Biochemist: How does a binder cover hydrophobic side chains when charged groups sit right beside them? That is the problem at this site on the HicB-like antitoxin of toxin-antitoxin system domain-containing protein from Eubacteriales.

The target sequence is: MKVAYYAVFNYDEYDPSEKKYGISILFPDIPAANTCARSEKEGLAMALDVLQLTLIDEDPTSYPQASPLEKISLKEHEKAILIQYDTKQIDSSKFKFF

The starting design, a 91-residue minibinder, is: MLEVRIDGDLVYVYFEHDGVRLNIVADPERNEVRVESNDPGIEVIYKKGPVPPSAKPVASKFVRNDDYAFLVEVYREGDIIYVEVKVLDAN

The predicted pose of the binder on its target:
């Protein structure tokens, strides 16, 4: 099954000269899936991880409907990045539940 | 408030909500959880699956280091707090 959701990356607090978590990341359709990052590269990896972890133990019939890009309101210094993966390609041995 | 820290193989969780304070230490290697609470009337359930639909989400926190990504989710239903810790091996 293919999973795809836009994440909104917010750069308001981002200073590339500092090693701080200045990029805020949220998924408009999945409020519980949020994080922050020190760089866009780190942010892309963290967005994928948090999305997978949020949905991995949920019934696919309960997944929120994905908003298309045109329905996502972006503020200045924000961009929408499509985060996607295929559940058939997940290595379930990499997931643990405590 | 929810804080999650990773130190070695242990996951430390601090949760505070409506005057309830919890300190949770999860050891995935031993499949063990220790819970300290300021309120003996609150039951904490460490859960590996879906919470009851009547439980309300109260906090979530994502934490990552070089090797692992952790998502801690907390739900509450009356005097029961459900805590779920999900881990992804990022290697």
């Amino acid at each position: 099954m293919k999973v795809a959701y836009y994440a909104v990356f917010n750069y308001d607090e981002y200073d590339p000269s500092e090693k701080k978590y200045g990029i805020s990341i949220l998924f408009p359709d999945i409020p519980a899936a949020n994080t922050c990052a020190r760089s866009e590269k780190e942010g892309l990896a963290m967005a994928l991880d948090v999305l997978q972890l949020t949905l991995i133990d949920e019934d696919p019939t309960s997944y929120p409907q994905a908003s298309p890009l045109e329905k996502i309101s972006l503020k200045e210094h924000e961009k929408a990045i499509l985060i996607q993966y295929d559940t058939k390609q997940i290595d379930s041995s990499k997931f643990k539940f405590f | 408030m929810l804080e999650v820290r990773i130190d070695g193989d242990l996951v430390y969780v601090y949760f505070e909500h409506d005057g309830v304070r919890l300190n949770i230490v999860a050891d995935p290697e031993r499949n063990e959880v220790r819970v300290e609470s300021n309120d003996p009337g609150i039951e904490v359930i460490y859960k590996k699956g879906p919470v009851p639909p009547s439980a309300k989400p109260v906090a979530s926190k994502f934490v990552r280091n070089d090797d692992y990504a952790f998502l801690v989710e907390v739900y509450r239903e009356g005097d029961i707090i459900y805590v779920e810790v999900k881990v992804l091996d990022a290697n």

Structural biologist: The site combines a helix bearing both nonpolar and acidic residues with a terminal segment rich in phenylalanine and lysine. All the structures and outcomes we discuss come from computation, and none from measurement.

Biochemist: The first round is P57L. What does that edit do?

Structural biologist: Binder P57 lies in strand 6, with no consistent target contact. With leucine, the design is predicted to bind better and becomes the working design. L57 rests against target P31 and A32, and binder S60 and E73 also settle onto A32, though binder A69 leaves target D49. The longer side chain probably covers a loop that proline cannot reach.

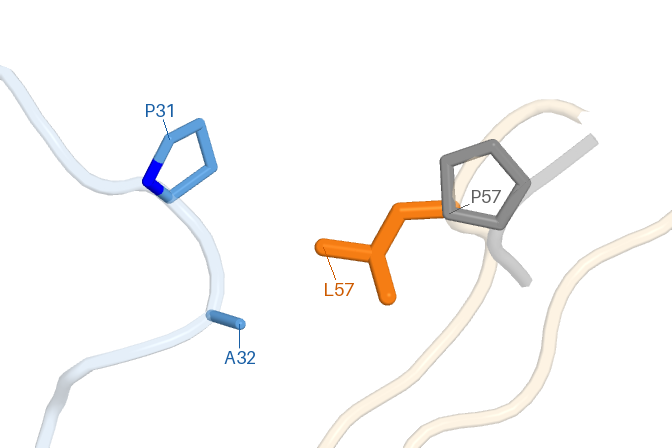
P57L beside target P31 and A32, with the old side chain gray, the new one orange and target residues blue. Throughout, dashed lines are the polar contacts of just the one model drawn; the text goes by what most predictions agree on, which may be fewer bonds.

Biochemist: What about K86V, in strand 8?

Structural biologist: Binder K86 lies against target L53, D57 and F97, hydrogen-bonds to the backbone of L53 and T54, and forms a salt bridge with D57. Computed binding goes down sharply, so lysine stays. The valine variant has no reliable placement on the target, plausibly because a short hydrocarbon cannot supply those polar bonds.

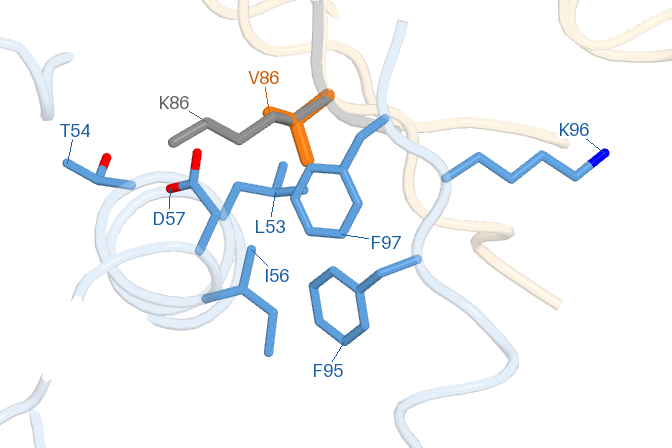
K86V with nearby target residues, including L53, T54, D57 and F97.

Biochemist: And K86L?

Structural biologist: This removes the same lysine, with its backbone bonds and salt bridge. It too is predicted to bind far worse and is dropped. Again no trustworthy complex emerges, which suggests that extra hydrophobic length cannot replace the charged tip.

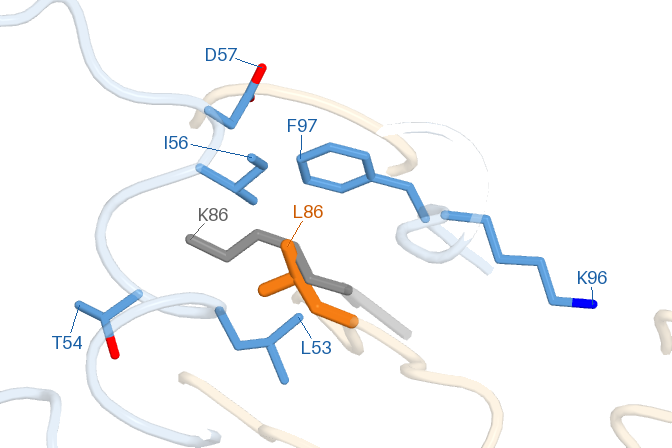
K86L amid target L53, T54, D57 and F97.

Biochemist: How does F70V fare?

Structural biologist: Binder F70, in strand 7, leans on target F98. Computed binding goes up, and the edit is kept. V70 only grazes target L53, but binder P28 gains a backbone hydrogen bond to target K96, and binder A69 returns to target D49. Removing the bulky ring may let the surrounding surfaces fit more closely.

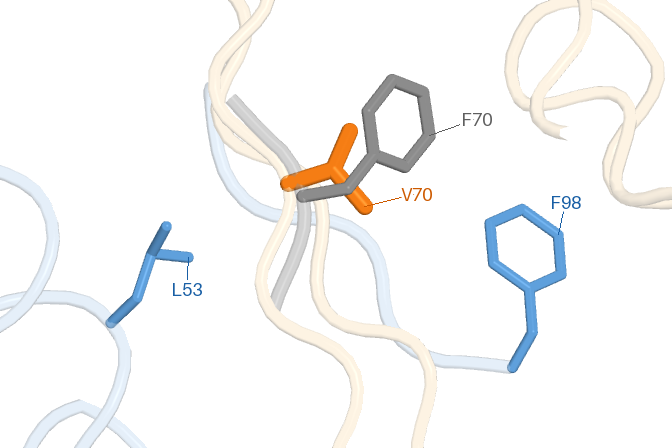
F70V with target L53 and F98.

Biochemist: What happens with K86R?

Structural biologist: In the working design, K86 bonds to the backbone of target L53, contacts L53 and F97, and pairs with D57. Arginine is predicted to bind much worse, so lysine remains. R86 bonds to the target backbone at L53 and T54 and still meets L53 and F97, but its salt bridge moves to E58. Binder E84 also ceases to sit near the like-charged target D57, without rescuing the result. Taken with valine and leucine, this suggests a need for lysine's particular reach and shape at D57, beyond positive charge alone.

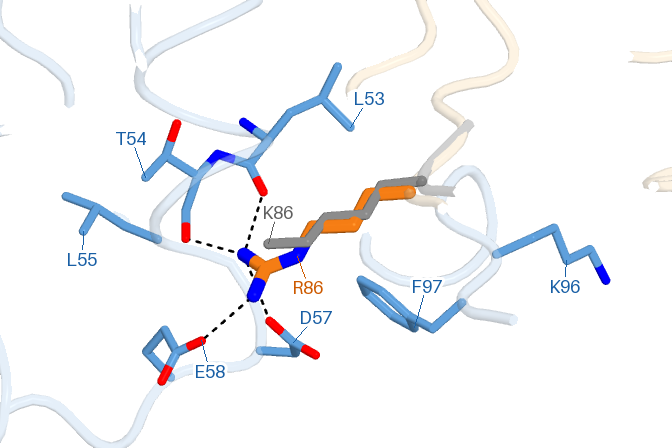
K86R with target L53, T54, D57, E58 and F97.

Biochemist: What does Y46M do in strand 5?

Structural biologist: Binder Y46 makes only glancing contact with target F98. Methionine raises computed binding and joins the working design. M46 now lies against F98, as does binder V33. A flexible, nonpolar chain probably fits around that ring more easily than rigid tyrosine.

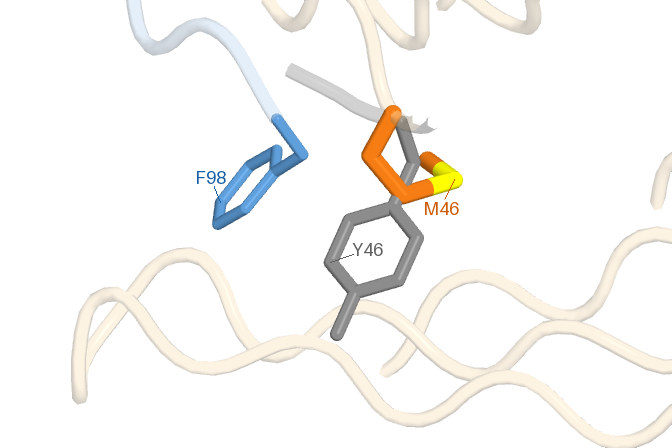
Y46M next to target F98.

Biochemist: And E73A, in strand 7?

Structural biologist: Binder E73 rests on target A32. Predicted binding is about the same, and glutamate stays. Alanine scarcely reaches A32, and binder A69 loses contact with target D49, so neither contact seems to contribute much.

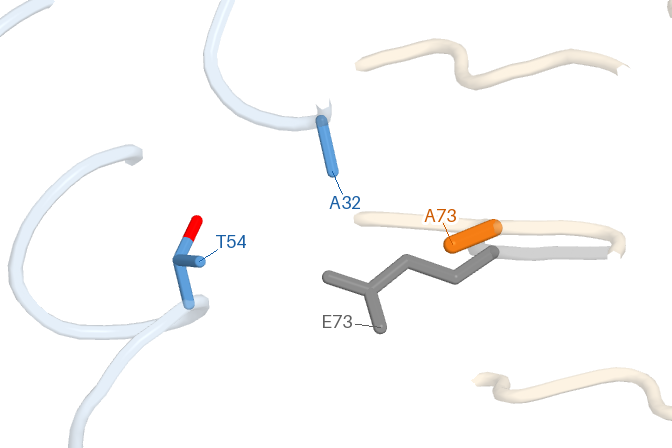
E73A with target A32 and T54.

Biochemist: What comes of L88M?

Structural biologist: Binder L88, in strand 8, sits against target L53, K94 and F95. The variant is predicted to bind better and is carried forward. M88 retains L53 and F95 and exchanges K94 for D49, while binder A69 loses D49. Methionine's flexibility may suit the space between the target's helix and strand, though this exchange does not clearly explain the gain.

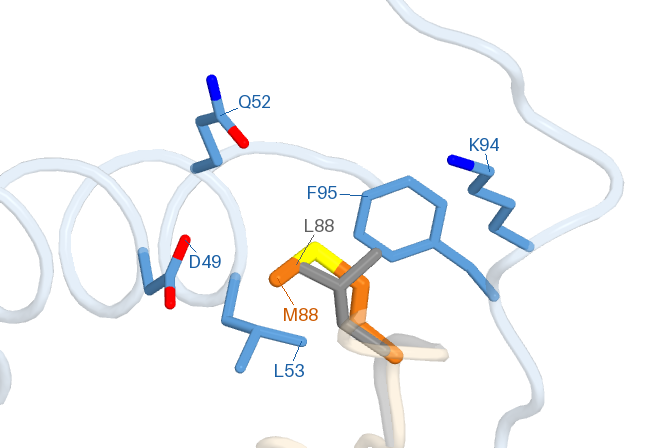
L88M among target D49, Q52, L53, K94 and F95.

Biochemist: How about D27E, in strand 3?

Structural biologist: Binder D27 just brushes target F98. Computed binding is essentially unchanged, so the edit is left out. Glutamate brushes F98 too, its extra length apparently finding no new partner.

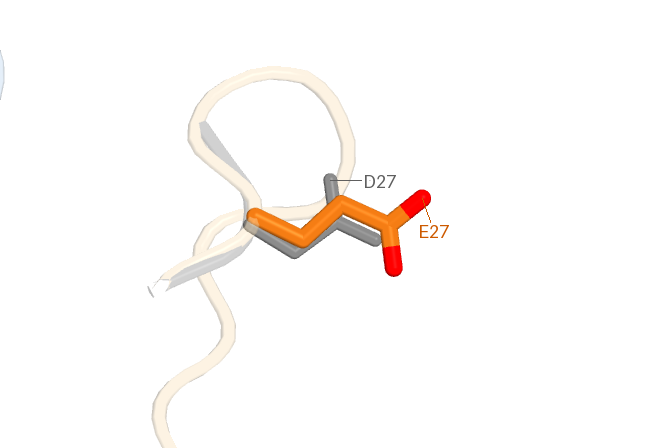
D27E, with no target residue near enough to be drawn.

Biochemist: What is the effect of A90L?

Structural biologist: Binder A90 is a loop residue without a persistent target contact. Computed binding goes up, and the working design takes the leucine. L90 only skims target D49, while binder R64 gains contact with target M46. The benefit may be indirect, since leucine's own contact explains little.

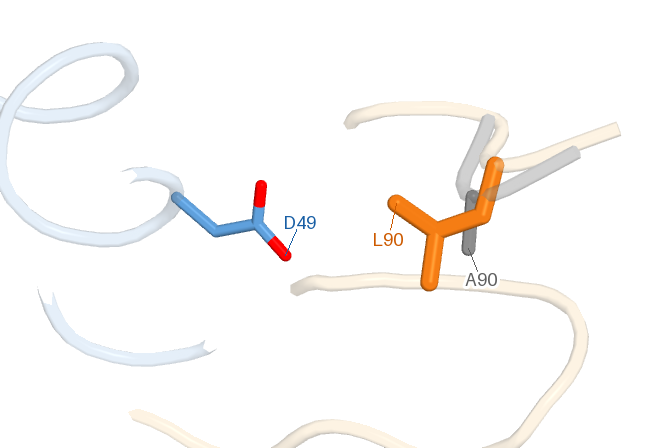
A90L near target D49.

Biochemist: And F62M, in strand 6?

Structural biologist: Binder F62 covers target T35, M46, D49, V50 and L53. Methionine is predicted to bind about equally well, and phenylalanine is retained. M62 touches the same residues, suggesting that this patch needs hydrophobic bulk but not necessarily a ring.

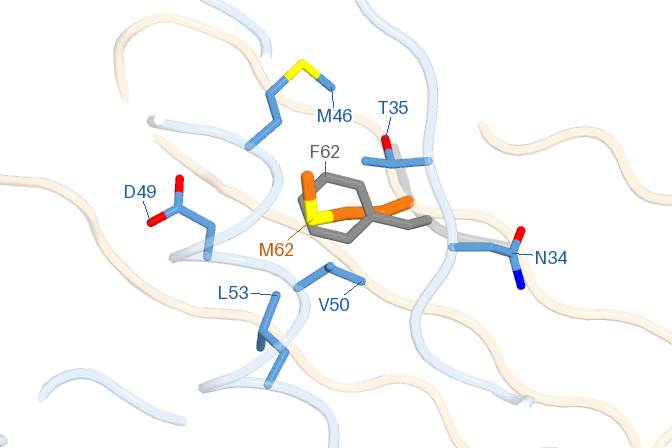
F62M against target T35, M46, D49, V50 and L53.

Biochemist: Where does E84K lead?

Structural biologist: Binder E84, in strand 8, sits close to target D57, another negative charge. The lysine variant is predicted to bind better and becomes the working design. K84 forms salt bridges with target D57 and E58, and the backbone of binder G49 gains a hydrogen bond to D57. Turning repulsion into attraction is the likely reason.

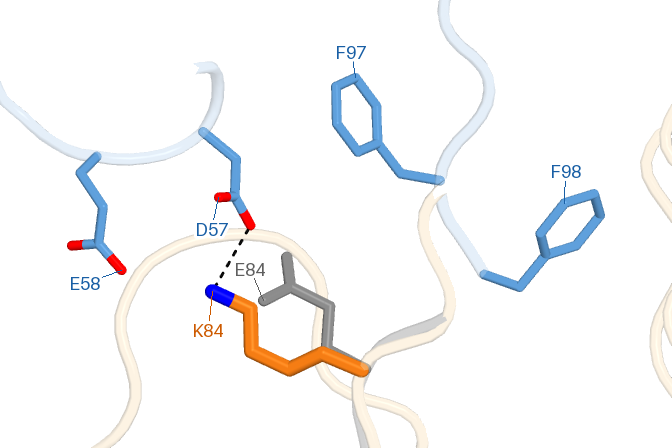
E84K with target D57, E58, F97 and F98.

Biochemist: What about K47R?

Structural biologist: Binder K47, in a loop, has marginal contact with target F98. Computed binding holds level, and lysine stays. Arginine is just as peripheral, which probably explains why the choice matters so little.

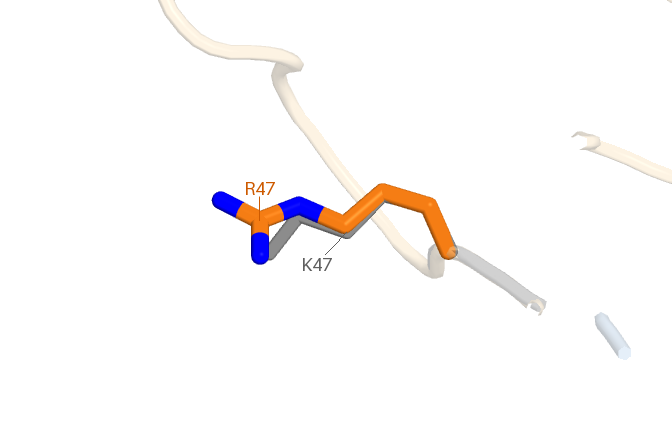
K47R, with no target residue within drawing distance.

Biochemist: And next door, K48V?

Structural biologist: Binder K48 lies along target F97 and F98. There is no real change in predicted binding, so the edit is passed over. Valine keeps F97 and loses F98, perhaps tolerably because other binder residues already surround that ring.

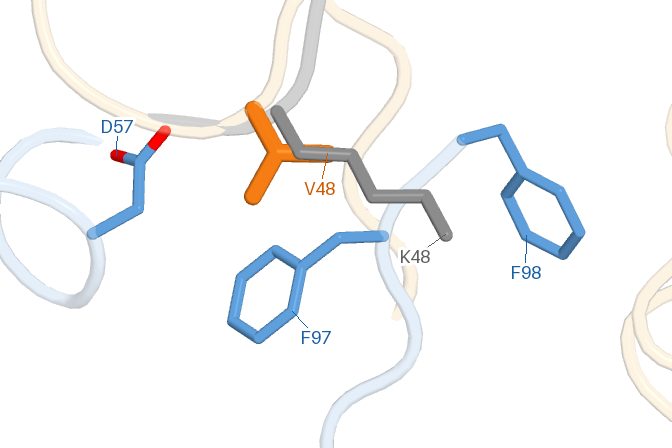
K48V beside target D57, F97 and F98.

Biochemist: What does N91D do at the binder's C terminus?

Structural biologist: Binder N91 hydrogen-bonds through its backbone to target K94. Aspartate is predicted to bind much the same and is not adopted. D91 has no lasting target contact, and binder D89 stops resting against K94, so these contacts at the rim appear dispensable.

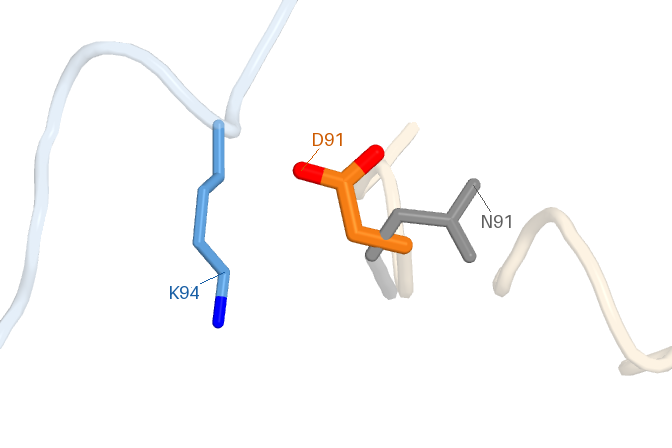
N91D near target K94.

Biochemist: How does V70I compare?

Structural biologist: Binder V70 lightly touches target L53. Computed binding stays about where it is, and valine remains. Isoleucine touches L53 just as lightly, consistent with either branched residue avoiding the crowding that phenylalanine may cause.

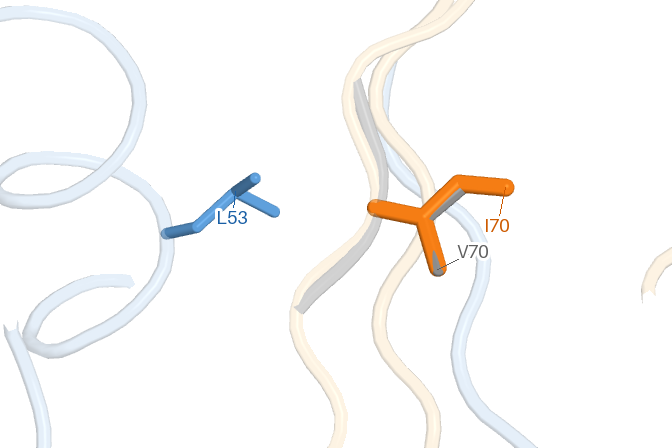
V70I with target L53.

Biochemist: What happens with M88L, which restores the starting residue?

Structural biologist: Binder M88 contacts target D49, L53 and F95. Predicted binding is about the same, so methionine stays. Leucine now meets all of these plus K94; binder A69 regains target D49, and binder S60 loses a hydrogen bond to target N34. Methionine's earlier advantage may therefore depend on the surrounding sequence, which has since acquired L90 and K84.

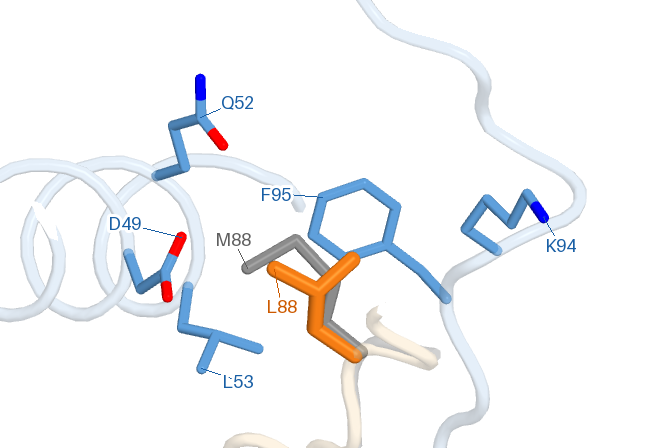
M88L among target D49, Q52, L53, K94 and F95.

Biochemist: And R64S, in strand 6?

Structural biologist: Binder R64 leans on target M46 and forms a salt bridge with D49. Computed binding hardly moves, and the working design keeps arginine. Serine loses the bridge and only grazes M46. Possibly the charge pair returns little more than it costs to strip water from its partners.

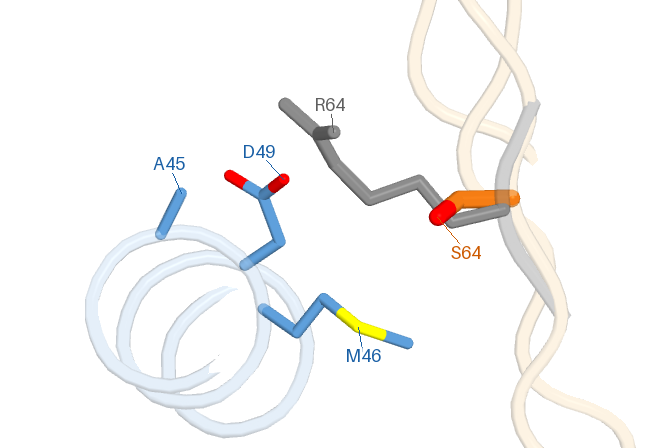
R64S with target A45, M46 and D49.

Biochemist: What about M88W?

Structural biologist: Binder M88 again starts against target D49, L53 and F95. Tryptophan is predicted to bind about as well and is not taken up. It keeps those contacts and adds target Q52 and K94, while binder D89 no longer lies against K94. The position seems to accommodate several large nonpolar side chains, without rewarding wider coverage.

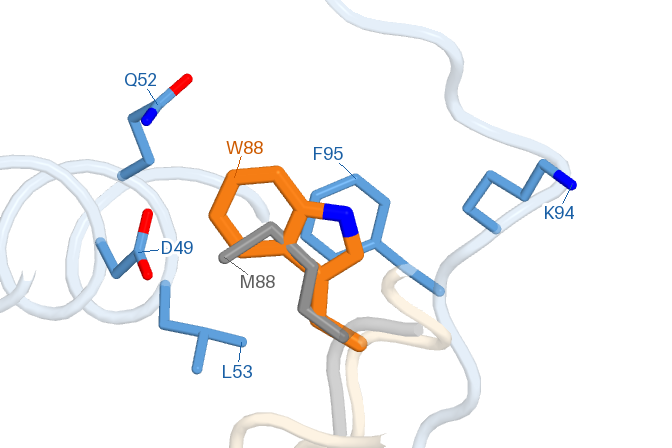
M88W surrounded by target D49, Q52, L53, K94 and F95.

Biochemist: Which design ranks best overall?

Structural biologist: The one carrying Y46M, P57L, F70V, E84K, L88M and A90L. It is predicted to bind far better than the start, and its interface is modelled with confidence.

Its sequence is: MLEVRIDGDLVYVYFEHDGVRLNIVADPERNEVRVESNDPGIEVIMKKGPVPPSAKLVASKFVRNDDYAVLVEVYREGDIIYVKVKVMDLN

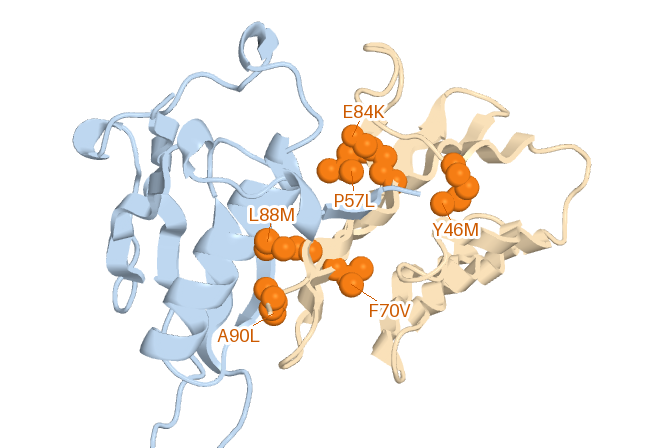
The whole final complex, with the target pale blue, the binder pale orange and side chains that differ from the start shown as orange spheres.

Biochemist: So what does this target want from a binder?

Structural biologist: The predictions favor a strand that pairs with the target's terminal segment, here through backbone hydrogen bonds from binder V85, V87 and D89 to target F98, K96 and K94. On that strand they favor lysine at 86, reaching target D57 and the backbone of L53 and T54, and another lysine at 84, facing D57 and E58.

Around these, they favor nonpolar cover. Binder F62, or methionine in its place, joins L71 on the target helix. Binder L57 covers target P31 and A32, and binder M46 helps enclose target F98. Binder position 88 accepts methionine, leucine or tryptophan in the final setting, and 70 suits valine or isoleucine. Leucine is preferred to alanine at 90, for unclear reasons.

The predictions argue against replacing binder K86, even with arginine, and against glutamate at 84 or phenylalanine at 70. The edits tried at binder positions 27, 47, 48, 64, 73 and 91 leave computed binding about the same, so a visible contact, even a salt bridge, need not be one that carries the interface.